# Mutating a minibinder against an Azospirillum helix-turn-helix protein

The target was a helix-turn-helix domain-containing protein from Azospirillum, possibly just one domain of the full protein. Its site combined hydrophobic side chains with charged and polar ones, mostly on helices. The binder was a helical miniprotein of 91 residues.

Target sequence: MGDSANGRGGKPHGEALADDMLEGAEQIGAFMGLKPRQVYHLQDKLPVFQIGAKLFARKSTIVRWIAEQEGRAAQ

Starting binder: GDDDDDDEDLQSLIRLYRKVRRIVERIVERRVRENGRDIDEEEVVREVRREIREIVERTGRPEAYEVLTLAARAMVRRWIRRILEEEEDDS

Structure prediction before any mutation:
């Protein structure tokens, strides 16, 4: 049965900014496939940021960062 | 050392990202050759997802499946657009 033209029917999870934010090394690591300890150790090389004592990252930023990993041999 | 192991794990993950990119390029180029402007982006993504699933299972990285699929969808869209624009210039 066809989608009647609701305009926004193409995005089942249209929720928001809260779902885009990862809070803490455990959540960041689970999303990226790294252990929390590795996230702390590698934070200077990852698209994460710190507020106070806690690390944060946006899922969308991580996804874009992954897509830009195309081999850095070219300058 | 444990610090060197972490860097190696990151490099291994980056190599996985590059492998996914090459898979995307191969599948998109083949489907554009077969279908031209009739290419179906969702069918391309579905074929790429099957290859990603196989790779994450083989490498023991099931947690990476979701993020790789998200990145691959973006790659597919960009690569299809790039190739179709090049075909317009080849007339």
């Amino acid at each position: 049965m066809g989608d009647s033209a609701n305009g926004r029917g193409g995005k089942p999870h249209g929720e928001a900014l809260a779902d885009d934010m990862l809070e803490g090394a455990e959540q960041i690591g689970a999303f990226m496939g790294l252990k929390p300890r590795q996230v702390y150790h590698l934070q200077d090389k990852l698209p994460v940021f710190q507020i106070g004592a806690k690390l944060f990252a946006r899922k969308s930023t991580i996804v874009r960062w992954i897509a830009e990993q195309e081999g850095r041999a070219a300058q | 050392g444990d610090d060197d192991d972490d860097d190696e794990d990151l490099q291994s993950l980056i190599r996985l990202y590059r492998k996914v990119r090459r898979i995307v390029e191969r599948i998109v180029e083949r489907r554009v050759r077969e279908n031209g402007r009739d290419i179906d982006e969702e069918e391309v993504v579905r074929e790429v997802r099957r290859e990603i699933r196989e790779i994450v299972e083989r490498t023991g990285r099931p947690e990476a499946y979701e993020v790789l699929t998200l990145a691959a969808r973006a790659m597919v869209r960009r690569w299809i657009r790039r190739i179709l624009e090049e075909e317009e210039d080849d007339s």

In the starting model, the binder's first helix ran past target residues Arg37, Gln38, His41, Leu42 and Lys45, then on to Trp65, Ile66, Gln69 and Glu70. Its third helix lay against target Phe31, Val63, Ile66 and Ala67.

Every structure and binding effect described here was computed, not measured. Each mutant was compared with the working design, meaning the best one up to that point.

## Glutamate in place of Asp3

Binder Asp3, in the loop before the first helix, rested against target His41. The predicted outcome of lengthening it to glutamate was essentially no change in affinity, and the mutation was not kept.

Glu3 found no lasting partner, and binder Arg21 stopped packing against target Glu70. The contact between this loop and His41 apparently mattered little.

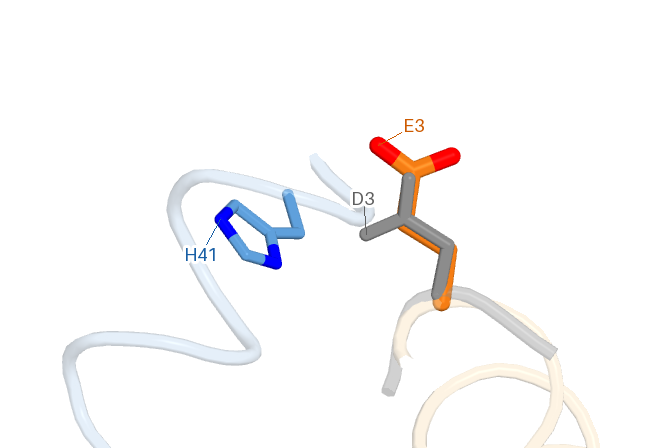
Glutamate in place of binder Asp3 near target His41, with the old side chain in gray, the new one in orange and target residues in blue. Only one of the repeated predictions is pictured each time, with dashes for its possible hydrogen bonds; the text follows the consensus of the predictions, so the two can differ.

## Serine in place of Asp3, tyrosine in place of Asp6

Binder Asp6, early in the first helix, formed a salt bridge with target Arg37, hydrogen-bonded to Gln38 and His41, and packed against those two and Leu42. When it became tyrosine and Asp3 became serine, the predicted complex was far weaker, so the pair was dropped.

The mutant could not be placed reliably on the target. A bulky ring may have crowded the space around position 6, but the two mutations could not be judged separately.

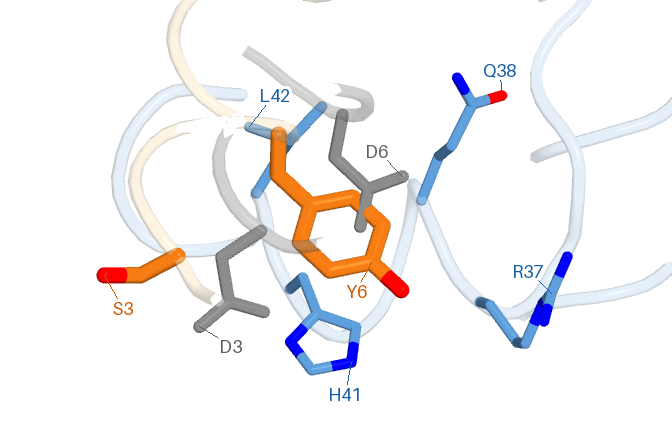
Serine in place of binder Asp3 and tyrosine in place of Asp6, with target Arg37, Gln38, His41 and Leu42.

## Glutamate in place of Leu70

Binder Leu70, on the third helix, lay against target Phe31 and Val63. With glutamate there, the binder was predicted to grip the target far more tightly, and this became the working design.

The glutamate touched the same residues, which its methylene groups allow, so the local contacts did not explain the gain. The binder had shifted, however, bringing its Leu10 onto target Trp65, Leu13 onto Ile66 and Ile14 onto Gln69. Leu10 left target Lys45, Tyr17 left Trp65, and Arg21 no longer packed on target Glu70. The benefit may have come from this reseating of the first helix.

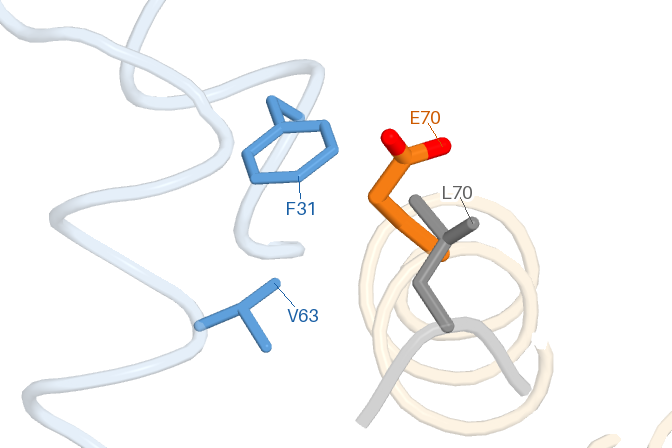
Glutamate in place of binder Leu70, beside target Phe31 and Val63.

## Tyrosine in place of Val67

In the new pose, binder Val67 on the third helix sat against target Phe31 and Met32. The tyrosine mutant performed far worse than the working design in the prediction and was discarded.

Tyr67 kept Phe31 but not Met32, which binder Leu13 now touched. Binder Asp6 lost its hydrogen bond to target His41, and binder Glu66 lost its salt bridge to Lys59. The ring was probably too large for a spot suited to a compact aliphatic side chain.

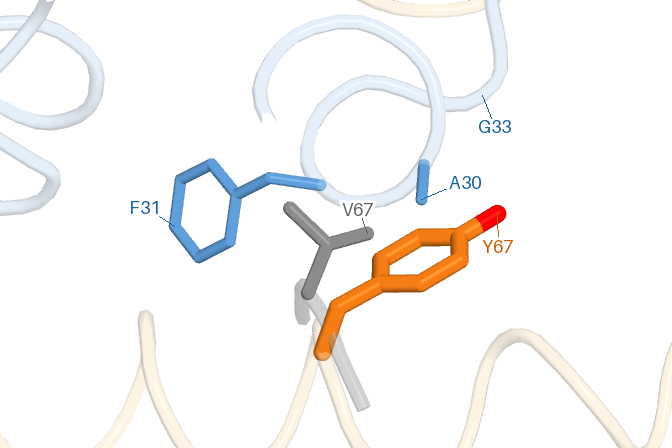
Tyrosine in place of binder Val67 near target Ala30, Phe31 and Gly33, with the old binder superimposed on the new pose.

## Glutamine in place of Ser91

Ser91, the binder's last residue, had no persistent contact with the target. Glutamine there was neutral for predicted binding and was not retained. It made no regular contact either, as one would expect for a tail outside the interface.

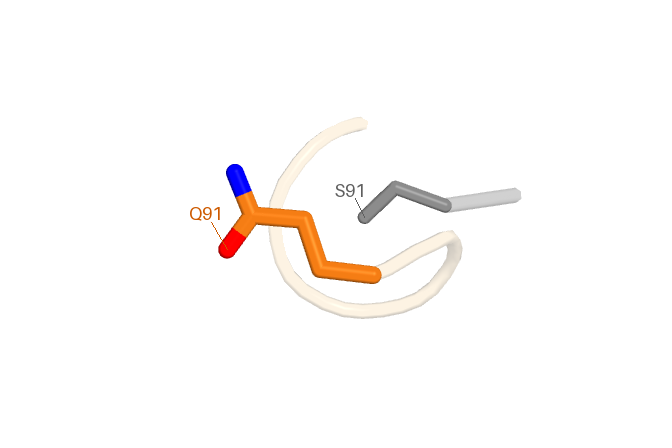
Glutamine in place of binder Ser91, with the old binder superimposed on the new pose and no target residue close enough to show.

## Methionine in place of Leu13

Binder Leu13, on the first helix, packed against target Ile66. For methionine, the predicted outcome was a large loss of affinity, so leucine stayed.

Met13 lay against target Gly33 instead, and the binder moved. Its Tyr17 left target Ala67 and Glu70 for Met32 and the backbone of Phe31, while its Ile14 reached Trp65 and its Glu63 left Gly33. Both side chains are hydrophobic, so leucine's branched shape was probably what held the helix in register.

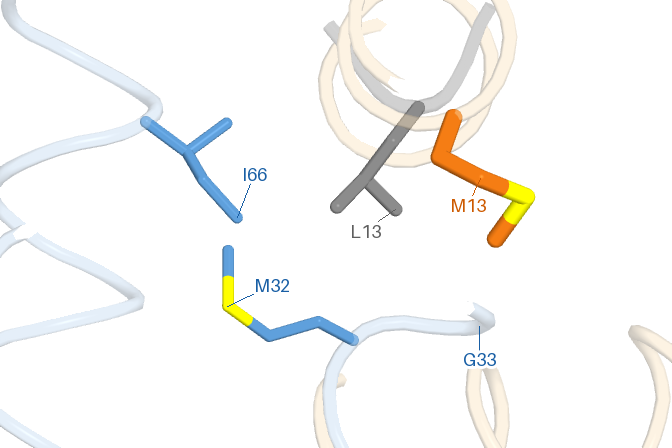
Methionine in place of binder Leu13, with target Met32, Gly33 and Ile66.

## Threonine in place of Asp6, tyrosine in place of Arg21

Binder Asp6 still engaged target Arg37, Gln38, His41 and Leu42, while Arg21, farther along the same helix, formed a salt bridge with target Glu70. When both mutations were introduced, the modelled complex was much weaker, and neither was kept.

No dependable pose emerged. Each mutation removed a charged partner for the target, but their separate effects could not be read from this mutant.

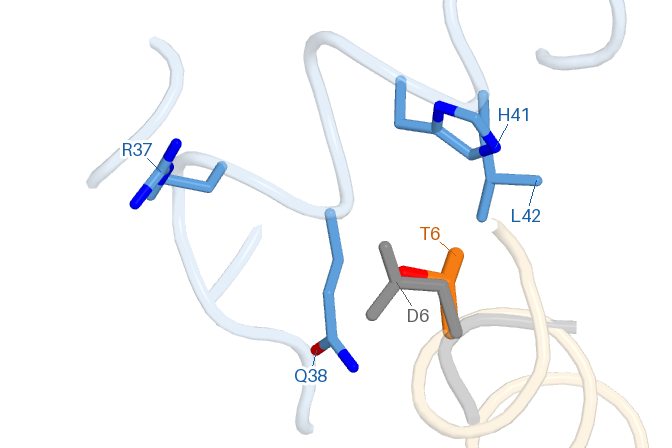
Threonine in place of binder Asp6, with target Arg37, Gln38, His41 and Leu42.

## Methionine in place of Arg61, isoleucine in place of Ala74

Binder Arg61, in a loop, only grazed target Met32 and Gly33, and Ala74 on the third helix had no regular partner. With both replaced, the binder was expected to hold the target more loosely, and the pair was set aside.

Met61 made no lasting contact, whereas Ile74 reached target Lys59, Ser60 and Val63. The pose shifted, and binder Glu70 gained a salt bridge to Lys59. Meanwhile, binder Ile14 and Tyr17 came off target Glu70, and Tyr17 also left Ala67. The new contacts may have come at the first helix's expense.

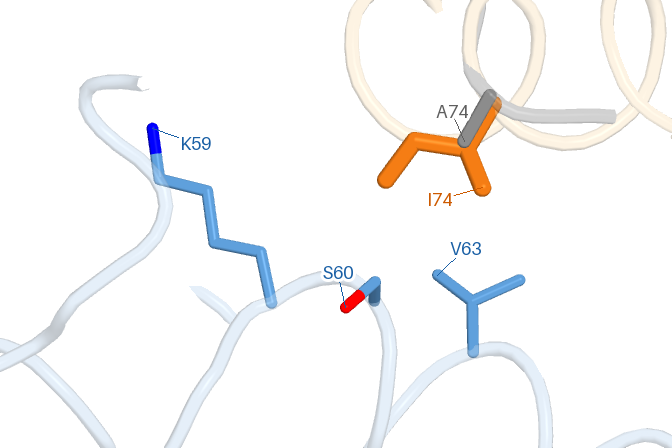
Isoleucine in place of binder Ala74 beside target Lys59, Ser60 and Val63, with the old binder superimposed on the new pose.

## Valine in place of Arg21

This mutation changed only binder Arg21, the salt-bridge partner of target Glu70. The valine mutant fared far worse in the prediction and was rejected.

Val21 packed on target Ala67 and Glu70 but could not pair with the charge. The binder slid, taking its Leu10 from target Trp65 to Lys45 and its Leu13 from Ile66 to Leu34. Together with the earlier tyrosine mutant, this suggested that a long, positive side chain here anchored the pose.

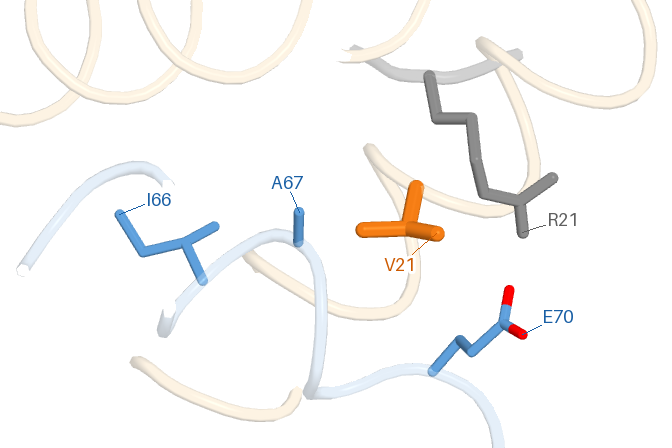
Valine in place of binder Arg21, with target Ile66, Ala67 and Glu70.

## Glutamate in place of Asp7, tryptophan in place of Arg18

On the binder's first helix, Asp7 paired with target Lys45, and Arg18 both packed against target Glu70 and formed a salt bridge with it. The double mutation was unfavorable for predicted binding and was not carried forward.

Glu7 preserved the bridge to Lys45, while Trp18 merely leaned on Glu70. Binder Leu13 lost target Ile66, and Ile14 and Tyr17 lost target Glu70. The bulky indole may have pushed the helix away, though it was never tested alone.

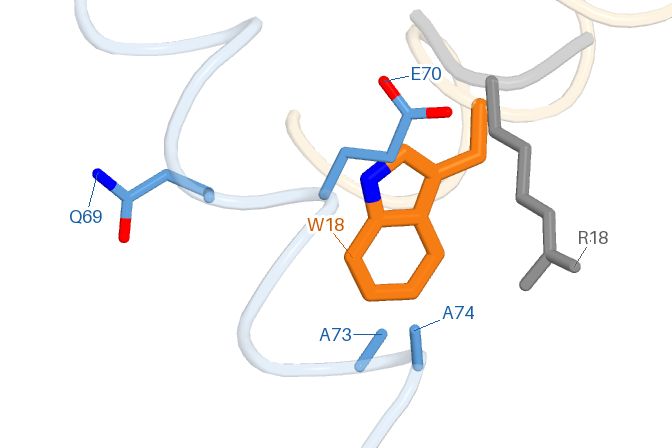
Tryptophan in place of binder Arg18, with target Gln69, Glu70, Ala73 and Ala74.

## Arginine in place of Glu66

Binder Glu66, on the third helix, lay against target Phe31 and formed a salt bridge with Lys59. The predicted outcome of reversing its charge was about the same affinity, and glutamate stayed.

Arg66 still packed on Phe31, without the bridge. That ion pair therefore seemed dispensable, and either long side chain could apparently cover the ring.

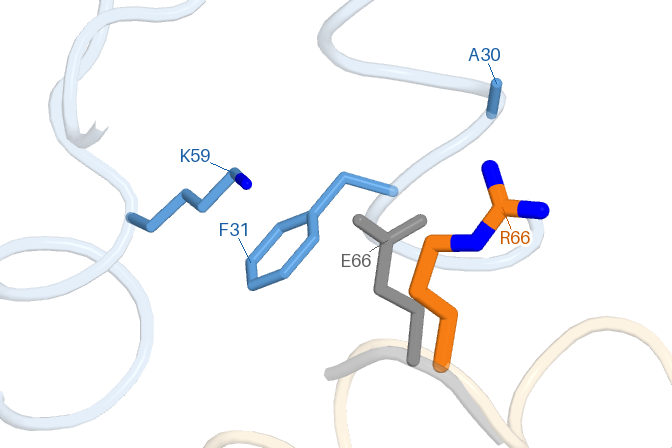
Arginine in place of binder Glu66, with target Ala30, Phe31 and Lys59.

## Glutamine in place of Tyr17, isoleucine in place of Val67

Binder Tyr17, on the first helix, contacted target Ile66, Ala67 and Glu70, while binder Val67 contacted Phe31 and Met32. When both were replaced, the computed complex was about as tight as before, so the working design stood.

Gln17 kept Ile66 and Glu70, and Ile67 added target Ile66 to valine's partners. Elsewhere, binder Arg21 gained packing on target Glu70 as Ile14 lost it, Leu10 left target Trp65, and binder Glu70 left Val63. Either both mutations were tolerated or their effects cancelled.

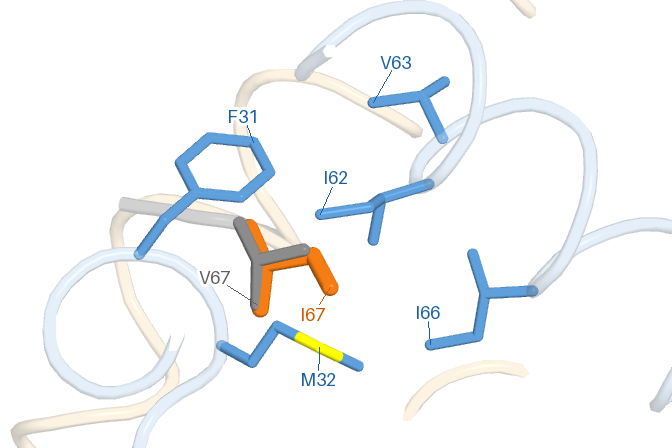
Isoleucine in place of binder Val67, with target Phe31, Met32, Ile62, Val63 and Ile66.

## Serine in place of Arg18

Binder Arg18 shared target Glu70 with Arg21, packing against it and pairing with its charge. With serine there, the binder was predicted to grip more tightly, and this became the working design.

Ser18 hydrogen-bonded to target Glu70 and still packed against it. With Arg21 already supplying a positive charge, a small hydroxyl-bearing residue probably fitted better than another long side chain. That reading also agreed with the tryptophan mutant.

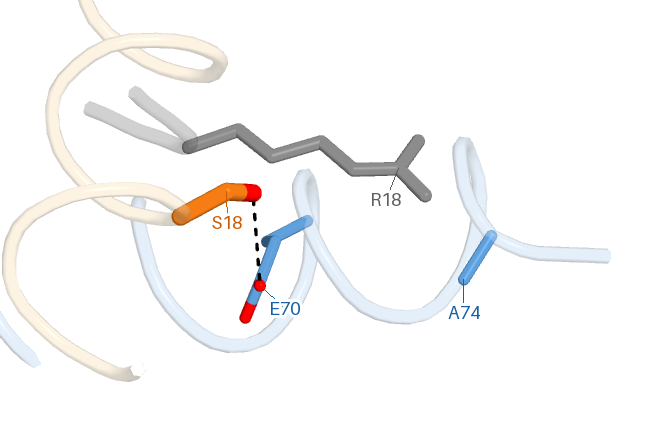
Serine in place of binder Arg18, with target Glu70 and Ala74.

## Threonine in place of Glu63, tyrosine in place of Ala71

On the binder's third helix, Glu63 rested on target Gly33 and Ala71 on target Val63. This mutant performed far worse in the prediction and was dropped.

Thr63 only brushed target Ala30, and Tyr71 stayed on Val63. Binder Val67 lost its backbone hydrogen bond to target Phe31, Leu13 moved from Ile66 to Leu34, and Tyr17 left Ala67. A ring replacing a methyl group may have wedged the helix outward, although the threonine could also have contributed.

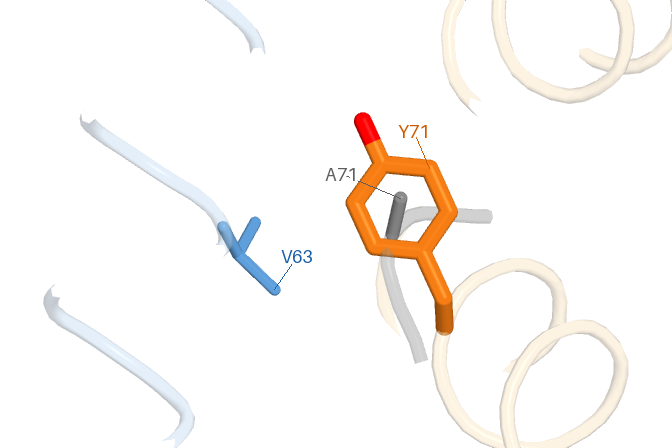
Tyrosine in place of binder Ala71, beside target Val63.

## Proline in place of Asp6, lysine in place of Asp9

Binder Asp6 held its polar network with target Arg37, Gln38 and His41 and touched Leu42. One turn along, Asp9 hydrogen-bonded to Gln38. The double mutation was favorable for predicted binding and became the working design.

Pro6 packed against Gln38, His41 and Leu42 without the polar bonds, and Lys9 only skimmed Gly33, Leu34 and Gln38. Binder Asp3 left His41, and binder Glu70 left Val63. Proline often suits the start of a helix, and lysine may have eased repulsion within this very acidic stretch of the binder. Neither could be credited alone, but the aspartate network was evidently not required in the model.

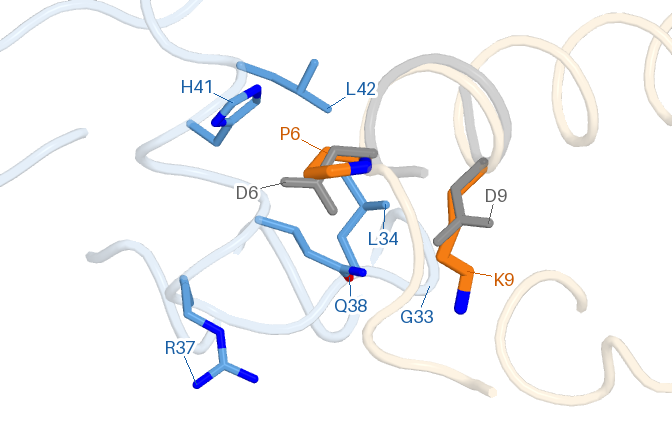
Proline in place of binder Asp6 and lysine in place of Asp9, with target Gly33, Leu34, Arg37, Gln38, His41 and Leu42.

## Glutamate in place of Asp3, leucine in place of Pro6

Binder Asp3 now packed on target Lys35 and formed salt bridges with it and Arg37, while Pro6 sat against Gln38, His41 and Leu42. The predicted outcome of replacing both was a loss of affinity, so they stayed.

Glu3 gave up those bridges and just grazed His41, while Leu6 kept proline's partners. Binder Asp7 and Glu66 lost their bridges to target Lys45 and Lys59, and Ser18 stopped packing on target Glu70. The disturbance thus seemed to spread well beyond the mutated positions.

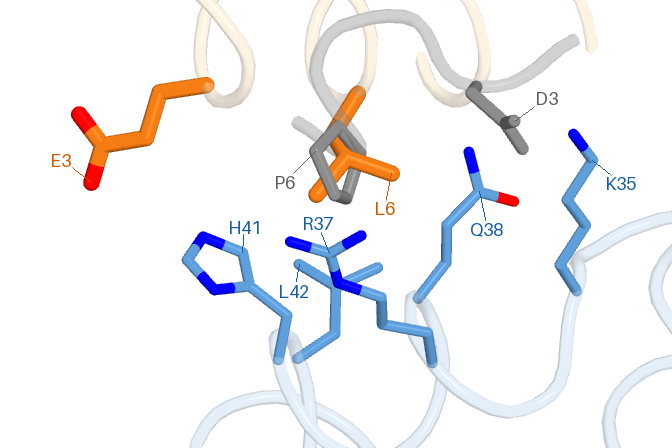
Glutamate in place of binder Asp3 and leucine in place of Pro6, with target Lys35, Arg37, Gln38, His41 and Leu42.

## Leucine in place of Pro6

Here only binder Pro6 changed, at its spot against target Gln38, His41 and Leu42. When leucine was introduced alone, the predicted complex was far weaker, and proline was retained.

Leu6 touched the same residues, so the contacts explained neither the drop nor why it was milder alongside Glu3. Proline's compactness or rigidity probably mattered more than hydrophobicity, which would also fit the tyrosine and threonine mutants.

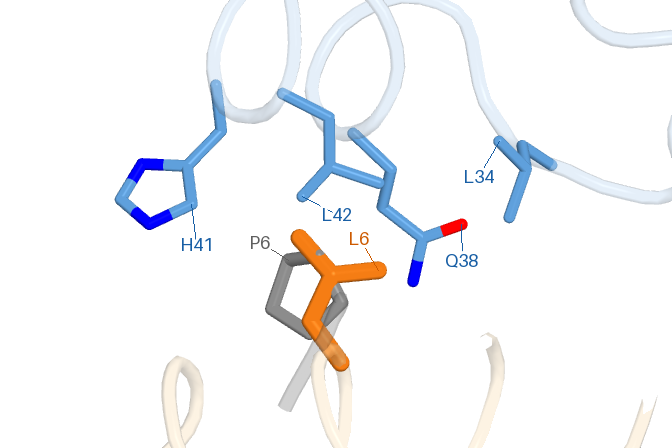
Leucine in place of binder Pro6, with target Leu34, Gln38, His41 and Leu42.

## Leucine in place of Ile55

Binder Ile55, on the second helix, had no sustained contact with the target. The leucine mutant was expected to hold on about as tightly as the working design and was not adopted. Leu55 also stayed clear of the target, and a conservative swap away from the interface presumably changed little.

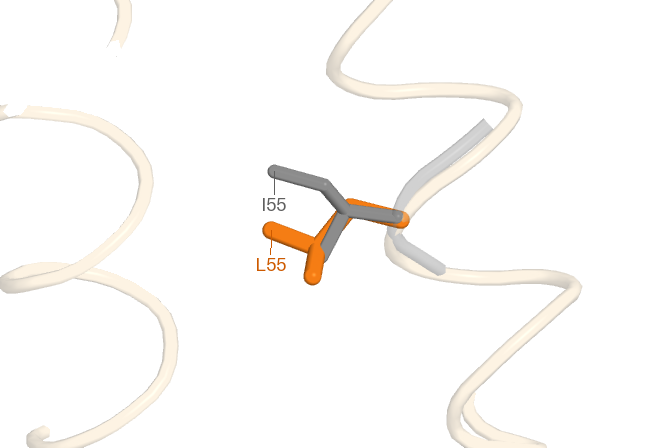
Leucine in place of binder Ile55, with no target residue near enough to show.

## The final design

The best design carried proline in place of Asp6, lysine in place of Asp9, serine in place of Arg18 and glutamate in place of Leu70. It was predicted to bind far better than the starting binder, with a confidently modelled interface.

Final binder: GDDDDPDEKLQSLIRLYSKVRRIVERIVERRVRENGRDIDEEEVVREVRREIREIVERTGRPEAYEVLTEAARAMVRRWIRRILEEEEDDS

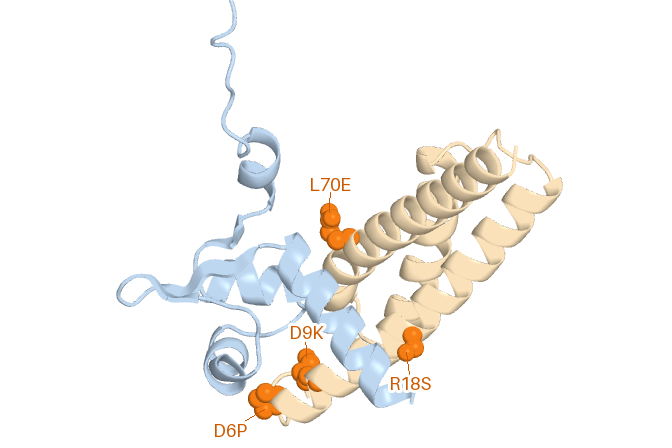
The whole final complex, with the target in pale blue, the binder in pale orange and the side chains that differ from the start as orange spheres.

## What this target wants from a binder

The predictions favored a first helix with Leu10 on target Leu42 and Trp65, Leu13 on Ile66, and Ile14 and Tyr17 reaching toward target Glu70. That glutamate was best met by a positive Arg21 and a small, hydrogen-bonding Ser18. At the other end, they favored compact Pro6 against target Gln38, His41 and Leu42, introduced together with Lys9. Acidic binder residues 3 and 7 paired with the target's basic Lys35, Arg37 and Lys45.

On the binder's third helix, the predictions favored glutamate over leucine at position 70 and a compact aliphatic residue at 67, both against target Phe31, with small Ala71 against target Val63. Binder position 66 accepted either charge, and the swaps at 55 and 91 made little difference.

The changes to avoid, by these predictions, were leucine at binder position 6, methionine at 13, valine at 21 and tyrosine at 67. Aromatic residues at 6, 18, 21 and 71 and isoleucine at 74 were also suspect, though each was tested only alongside another mutation. Overall, keeping both helices seated appeared to count for more than adding bulk or preserving every salt bridge.